Scientist: The target is a bacterial SRPBCC domain-containing protein, with this sequence: MKKLHYEITINANREKVWQAITEDKNYREWTSPFNMASYFEGSWNEGNKIRFLGVDEKNNEIGGMLSLVEKSDHPSYISLKHYGQIVKGKEDTTSEEVKKWAPSYENYTLEKISDNSTRFISELDSHDEWEEMLKNSWPKALKKLKEIAER

The starting minibinder is: SNDDDEAERKFLRKQLKKLAKWLEKFQKQVAEMEAQGVDSEEDKELVRMLKGAIESIQHMMALIREELQ

A model of the two together, with the target as the first chain:
Amino acid sequence: MKKLHYEITINANREKVWQAITEDKNYREWTSPFNMASYFEGSWNEGNKIRFLGVDEKNNEIGGMLSLVEKSDHPSYISLKHYGQIVKGKEDTTSEEVKKWAPSYENYTLEKISDNSTRFISELDSHDEWEEMLKNSWPKALKKLKEIAER
Amino acid sequence: SNDDDEAERKFLRKQLKKLAKWLEKFQKQVAEMEAQGVDSEEDKELVRMLKGAIESIQHMMALIREELQ
Repeated sequence: MKKLHYEITINANREKVWQAITEDKNYREWTSPFNMASYFEGSWNEGNKIRFLGVDEKNNEIGGMLSLVEKSDHPSYISLKHYGQIVKGKEDTTSEEVKKWAPSYENYTLEKISDNSTRFISELDSHDEWEEMLKNSWPKALKKLKEIAER
Repeated sequence: SNDDDEAERKFLRKQLKKLAKWLEKFQKQVAEMEAQGVDSEEDKELVRMLKGAIESIQHMMALIREELQ
């Protein structure tokens, strides 16, 4: 299991960056490089479950990721614990497929640089199967996140 | 540049076609499930998730169409 690191400087305060990350329509837009129909159901509050949903091209159906918001320290830090998947409309937390990668962490840090500037850092667990997609998609997602936050 | 703009527009048109196919598939799936009756909590949850995906697809298609104008 490898940790990936992505960061970008955003010319907006942390509250604007937080809203760009977590607000429903903003989330759909900045995450679209990962999944063209990306969205979430649930809450970004600490201790809540959140499901990240979209198209599953491999299985030609809806798919997703089951996650726990392990930390949510507004406006500076989010830790997501990915613990299962949705395949064929059903939650899967116990299969051999899930055991290969769960739990996996995806952590967002929002560092204040100045009153109108934030360093956004994403650090996440990666597996061989996902690594190429993540490396291709994160730079595009960061650019979209910056654009949304600076509006 | 014209070359960069043309490549971007071609990519967006390709994405739009993919989204349209997913939209049709999920709309058909929801229609079929609702016609048969959605009785179990698992089926109700699946229909809700499919409708959420339909909404996201429609949103992304609208954004792409606006960009292509």

Colleague: Every structure and binding outcome here is a computed prediction, with no measurement behind it.

Scientist: If L19F were the only difference from the starting design, would binding remain the same?

Colleague: Yes, it is predicted to stay about the same. Leucine and phenylalanine at this site in the binder's first helix both rest against target M36, so the ring seems to add little. The starting design remains the incumbent.

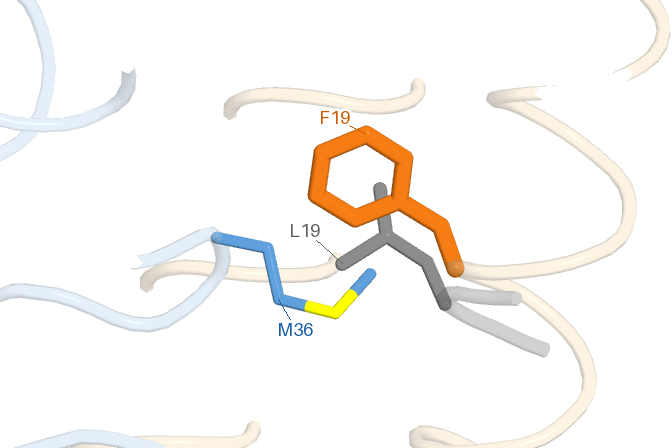
L19F is shown beside target M36, with the old side chain in gray, the new one in orange and target residues in blue. These views use one predicted model apiece and draw its polar contacts as dashes; the discussion ignores those that don't recur across predictions.

Scientist: Does the L63Y variant gain or lose affinity against the incumbent?

Colleague: Neither; predicted affinity is roughly conserved. Tyrosine, late in the binder's second helix, lies against target E29 as leucine does. Binder A53 and H59 pick up contacts with target Y39 and K25, without evident benefit. L63 stays.

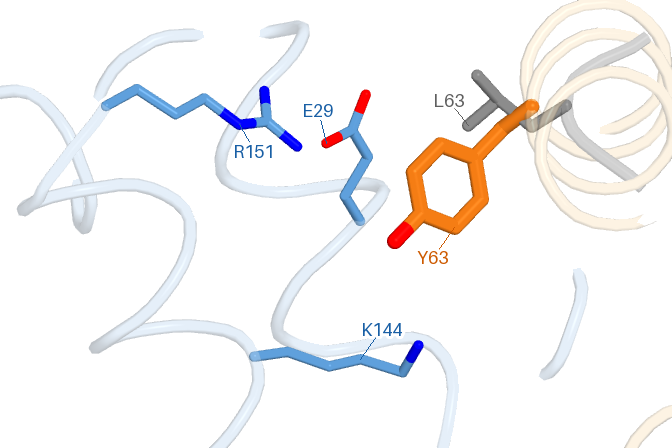
L63Y is shown with target E29, K144 and R151.

Scientist: I'm deciding whether to order Q15I. Does it bind better or worse?

Colleague: Neither, the prediction is about level. The first-helix glutamine only grazes target M36, and isoleucine makes no lasting contact, so there is probably little at stake. It isn't adopted.

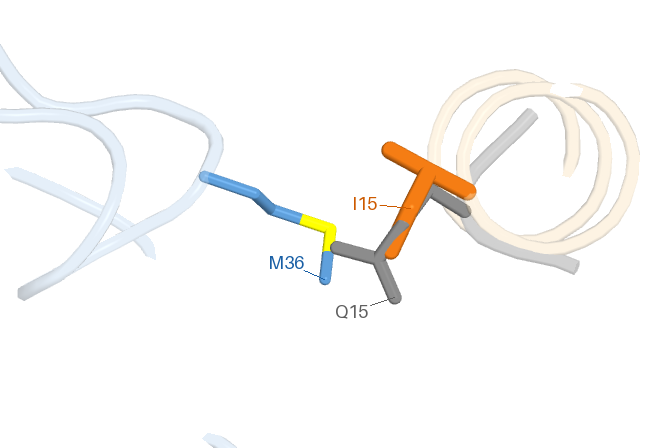
Q15I is shown with target M36.

Scientist: What verdict would you give K25R/L46D?

Colleague: Unfavourable; predicted binding goes down. Binder K25 hydrogen-bonds to the backbone of target N60, while arginine only leans on that residue. In the second helix, aspartate replaces a leucine that brushes target I62 and G89, and instead skims target G89 and K90. The lost bond or a charge near a hydrophobic patch could be responsible. Neither mutation is kept.

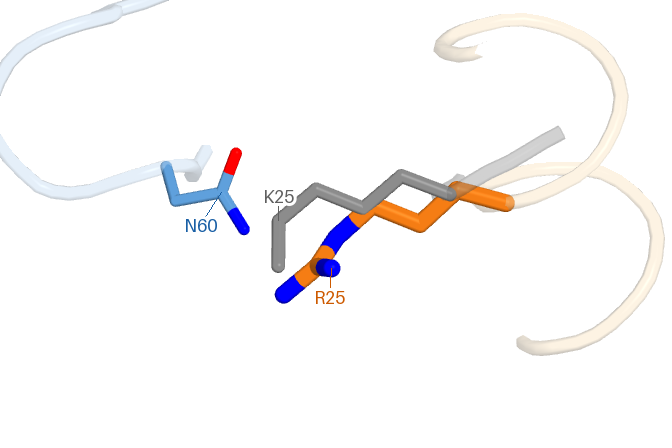
K25R is shown with target N60.

Scientist: How does L19E/R48E bind compared with the incumbent?

Colleague: Much as the incumbent does, by prediction, so it is set aside. Glutamate at binder position 19 still touches target M36. Binder R48, in the second helix, forms a salt bridge with target E41 but sits near the positive target R51. Glutamate gives up both the attraction and the repulsion, which may cancel.

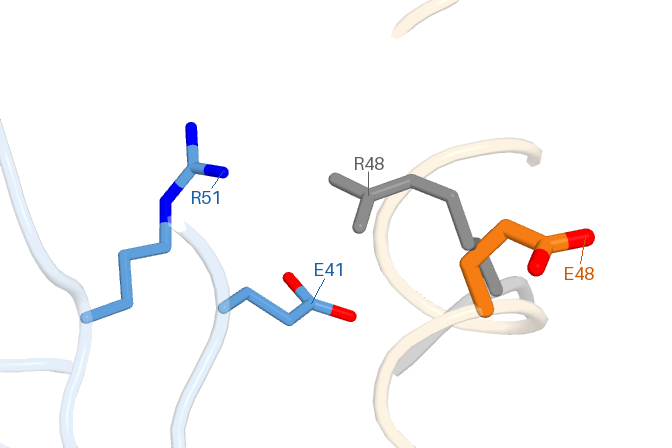
R48E is shown with target E41 and R51.

Scientist: Is it true that R48N binds more poorly than the incumbent?

Colleague: No, modelled binding is comparable. Asparagine makes only glancing contact with target Y39 and E41. With this mutation isolated, the arginine's salt bridge looks dispensable, though the incumbent is unchanged.

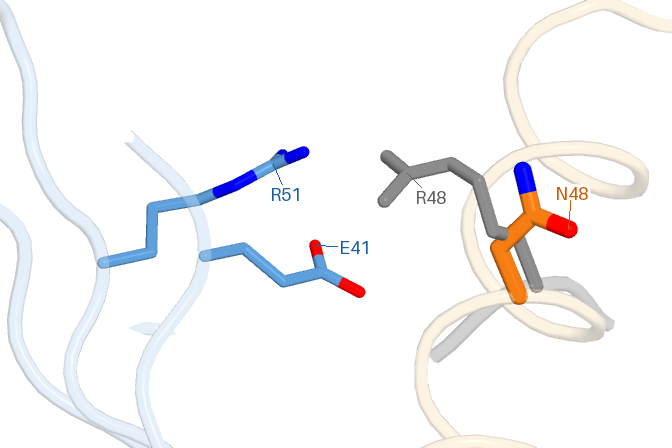
R48N is shown with target E41 and R51.

Scientist: If F26Y/A53S were the only difference, would binding hold steady?

Colleague: No, it is predicted to fall sharply. F26, in the binder's first helix, nestles against target V55, E61 and I62; tyrosine retains only V55. Serine at binder position 53, like alanine, lightly touches target Y39 and I62. Both mutations bring a hydroxyl to a largely nonpolar surface, which may be costly, but I can't divide the blame. Both are dropped.

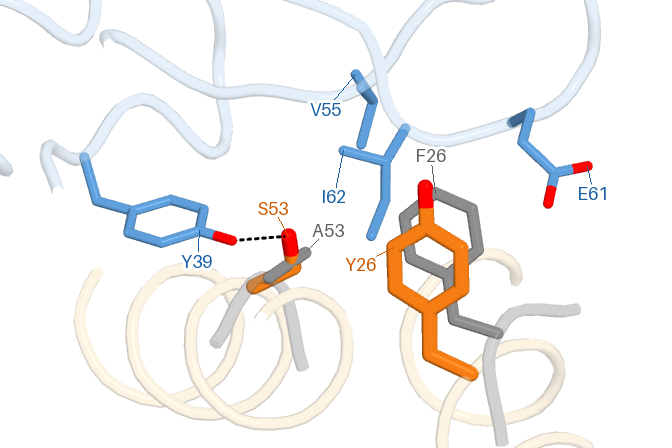
F26Y and A53S are shown with target Y39, V55, E61 and I62.

Scientist: Does K25H/F26Y gain or lose affinity?

Colleague: It loses a great deal of predicted affinity and is discarded. Histidine trades lysine's backbone hydrogen bond for another bond to target N60. Tyrosine also bonds to N60 and keeps target V55 and I62, but loses target E61. Binder W22 meanwhile slips off target D56, N60 and E61, so the new bonds may come at the expense of packing. F26Y is common to both large losses, making it suspect, though it never appears alone.

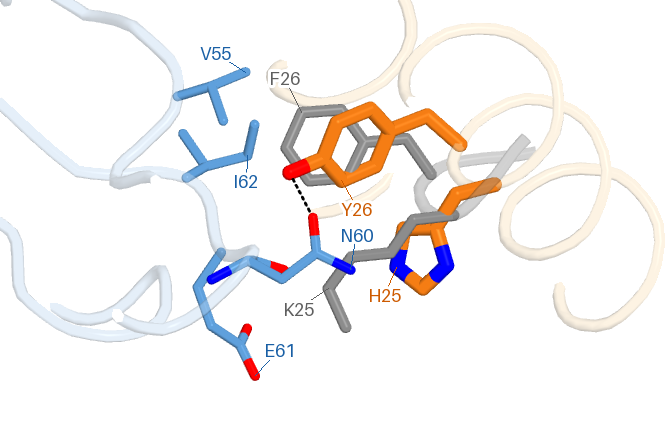
F26Y and K25H are shown with target V55, N60, E61 and I62.

Scientist: Suppose I order W22R. Would it bind better or worse?

Colleague: Far worse, according to the prediction. This first-helix tryptophan spreads across target V55, D56, E57, N60 and E61. Arginine keeps V55, forms a salt bridge with E57 and hydrogen-bonds to N60, yet those apparently cannot replace a broad, rigid ring. W22 stays.

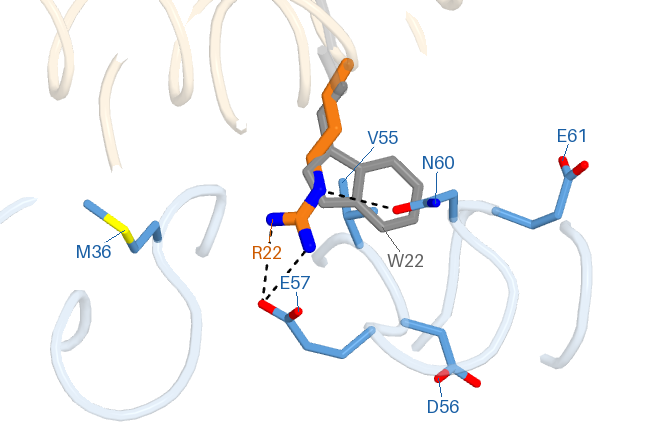
W22R is shown with target M36, V55, D56, E57, N60 and E61.

Scientist: What is your verdict on L50F?

Colleague: Unfavourable; computed binding drops. Both side chains reach target I62 from the binder's second helix, but with phenylalanine, binder W22 loses target D56 and E61, and binder K18 loses target M36. The extra bulk may shift how the binder sits. Leucine is retained.

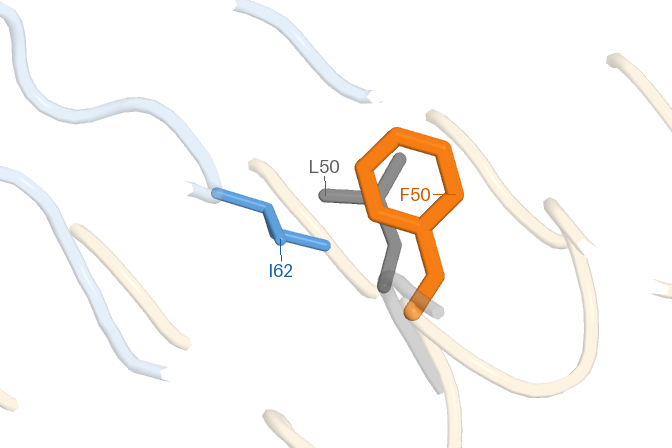
L50F is shown with target I62.

Scientist: Describe how L19F/A53R binds relative to the incumbent.

Colleague: Far more weakly in the prediction, and it is rejected. No reliable bound arrangement emerges, so there are no new contacts to read. Since L19F alone is neutral, A53R is the likely cause. The binder's alanine sits close to target A37, Y39 and I62, where a long, charged side chain may not fit.

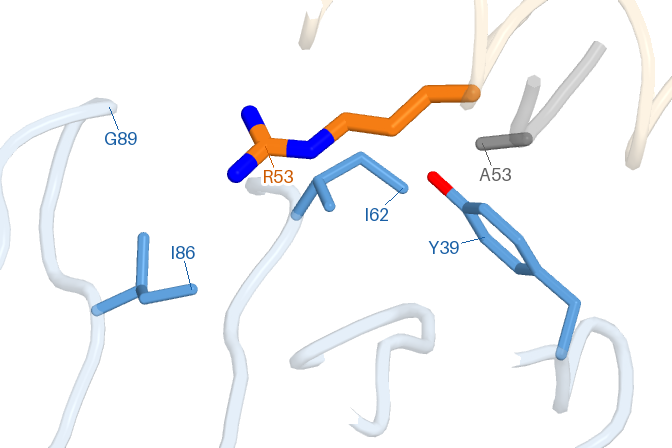
A53R is shown with target Y39, I62, I86 and G89.

Scientist: Would it be fair to say W22F/M49R binds more poorly?

Colleague: Yes, it is expected to bind much more poorly, so the incumbent stands. The smaller ring at binder position 22 touches target M36 but gives up target D56 and E61. Binder M49, in the second helix, fits against target L53, I86 and G89. Arginine loses I86 and, despite a salt bridge to target E91, brings positive charge near target R51, whose salt bridge with binder E45 disappears. Either mutation could account for the loss.

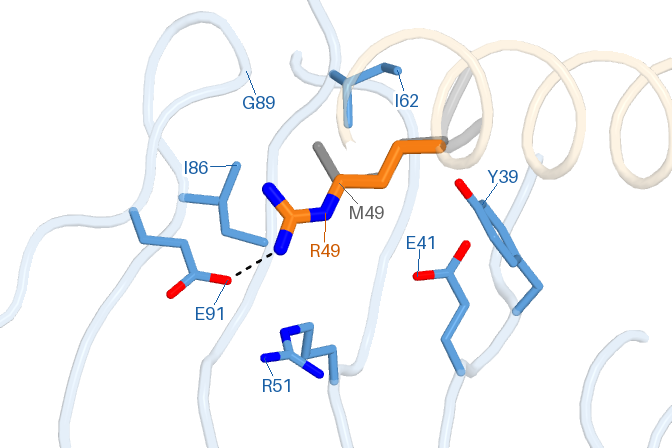
M49R is shown with target Y39, E41, R51, I62, I86, G89 and E91.

Scientist: With Q29E/L63K as the only difference, would binding stay the same?

Colleague: No, it is predicted to increase, and this variant becomes the incumbent. The contacts don't explain why. Binder Q29, in the first helix, has no persistent target contact, and its replacement glutamate lies near the negative target E61. Binder K63 rests on target E29, as leucine does, but approaches the positive target R151. Lysine may suit its acidic neighbour, but neither mutation can be credited alone.

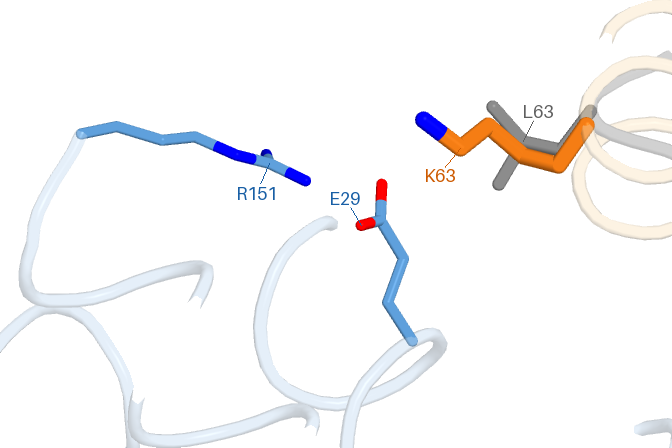
L63K is shown with target E29 and R151.

Scientist: Does adding E55D gain or lose affinity against this new incumbent?

Colleague: It gains predicted affinity and is carried forward with Q29E/L63K. Either acid at this second-helix position forms a salt bridge with target R28. With aspartate, binder H59 also meets target R28 and binder M60 meets target E29, although binder G52 loses its backbone hydrogen bond to R28. The shorter side chain may let the helix settle more snugly.

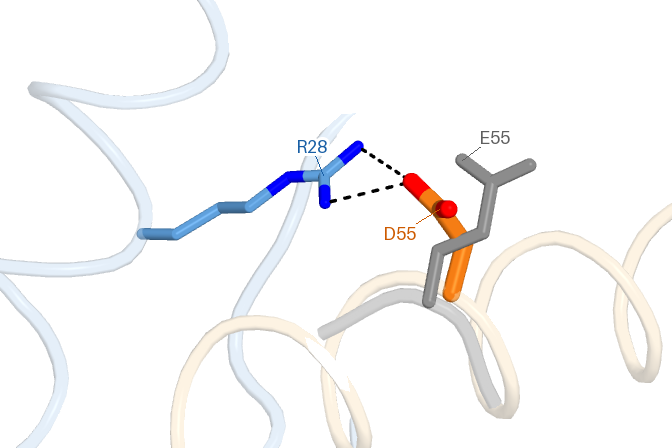
E55D is shown with target R28.

Scientist: If I order M60Q, should I expect better or worse binding?

Colleague: Neither; it is modelled as about the same. The binder's methionine lies against target E29, whereas glutamine hydrogen-bonds to the backbone of target R28. Binder H59 loses its hydrogen bond to target E29, so the changes may balance. M60 remains.

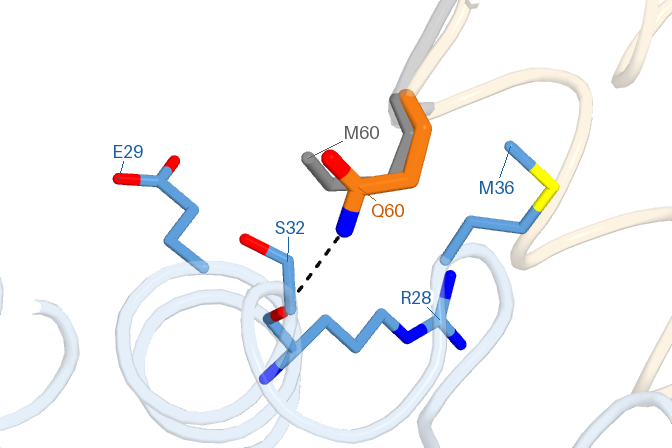
M60Q is shown with target R28, E29, S32 and M36.

Scientist: How would you judge L46F/R48M?

Colleague: Neutral; predicted binding is flat, and neither is adopted. Phenylalanine makes firmer contact with target E61 and G89 than leucine does. Methionine gives up the salt bridge to target E41 and the repulsion from target R51, again suggesting that binder position 48 is permissive.

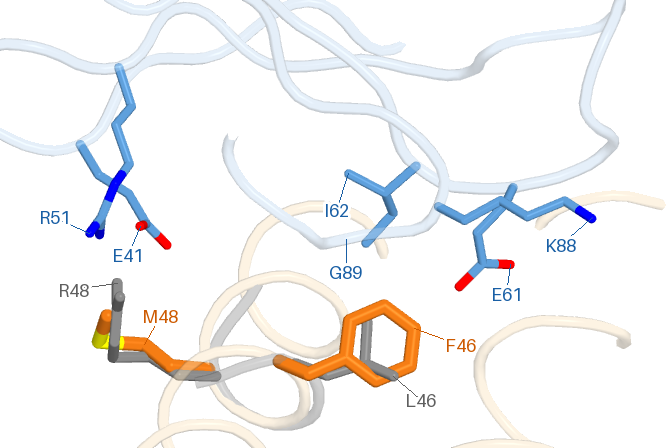
L46F and R48M are shown with target E41, R51, E61, I62, K88 and G89.

Scientist: How does E42W/I57F compare with the incumbent?

Colleague: It is predicted to bind much more weakly and is not kept. Both mutations are in the binder's second helix. Tryptophan covers target K88, G89 and K90 but forfeits glutamate's salt bridge to K90. Phenylalanine extends beyond isoleucine's partner, target A37, to target M36 and V55, while binder A53 loses its packing and backbone hydrogen bond with target Y39. Crowding or the missing salt bridge might outweigh the added contact.

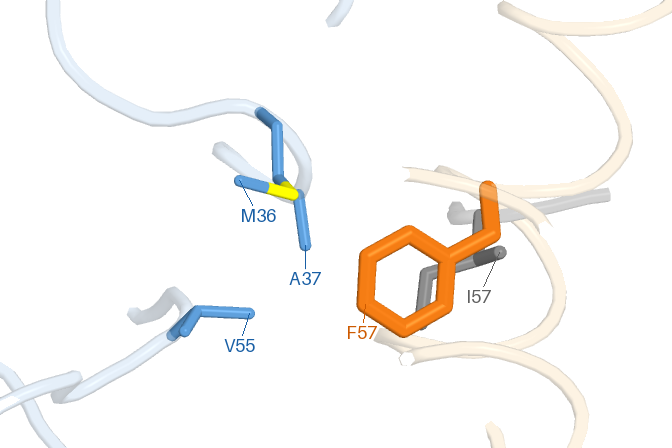
I57F is shown with target M36, A37 and V55.

Scientist: Is it true that K18F binds more poorly than the incumbent?

Colleague: No, predicted binding is comparable. The first-helix lysine touches target M36, and phenylalanine adds target V55 and E57. The wider contact brings no clear gain, so K18 stays.

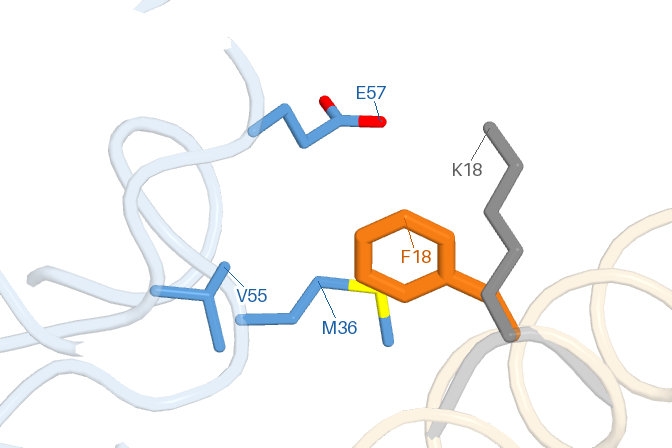
K18F is shown with target M36, V55 and E57.

Scientist: Which design comes out best overall?

Colleague: The one carrying Q29E/E55D/L63K, which has a confidently modelled interface and is predicted to bind far better than the start. Its sequence is: SNDDDEAERKFLRKQLKKLAKWLEKFQKEVAEMEAQGVDSEEDKELVRMLKGAIDSIQHMMAKIREELQ

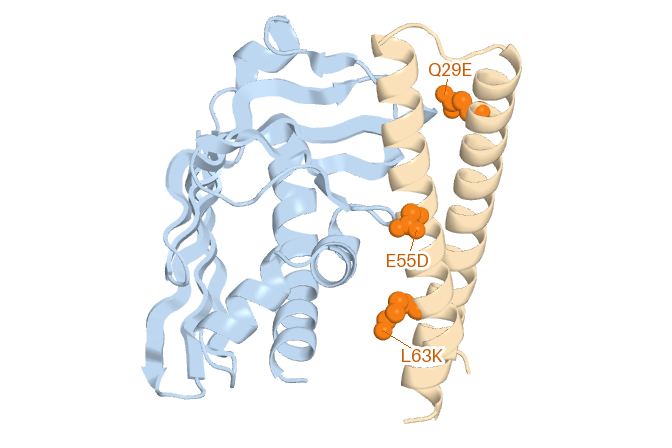
The final complex is shown with the target in pale blue, the binder in pale orange and the side chains that differ from the start as orange spheres.

Scientist: What does this target want from a binder?

Colleague: The predictions favor a first helix with tryptophan at 22 and phenylalanine at 26, covering the target surface around V55, E61 and I62, and lysine at 25 bonding to the backbone of target N60. In the second helix they favor keeping M49 on target L53, L50 on target I62, a small A53 beside target Y39 and I57 on target A37. Binder S56 hydrogen-bonds to the backbone of target A37 and S38, and binder E45 pairs with target R51, though neither is varied.

Around that core, they favor a short acid at binder position 55 facing target R28, the binder's E29/K63 combination, and keeping binder E42 opposite target K90. Binder positions 15, 18, 19, 48 and 60 tolerate the replacements tried.

They disfavor arginine in place of binder W22 or A53 and a ring in place of L50. Less certainly, because those mutations come in pairs, they disfavor tyrosine at 26, charges at 46 or 49 and extra bulk at 57. Above all, the predictions favor preserving the close-fitting core over disturbing it for an extra hydrogen bond or salt bridge.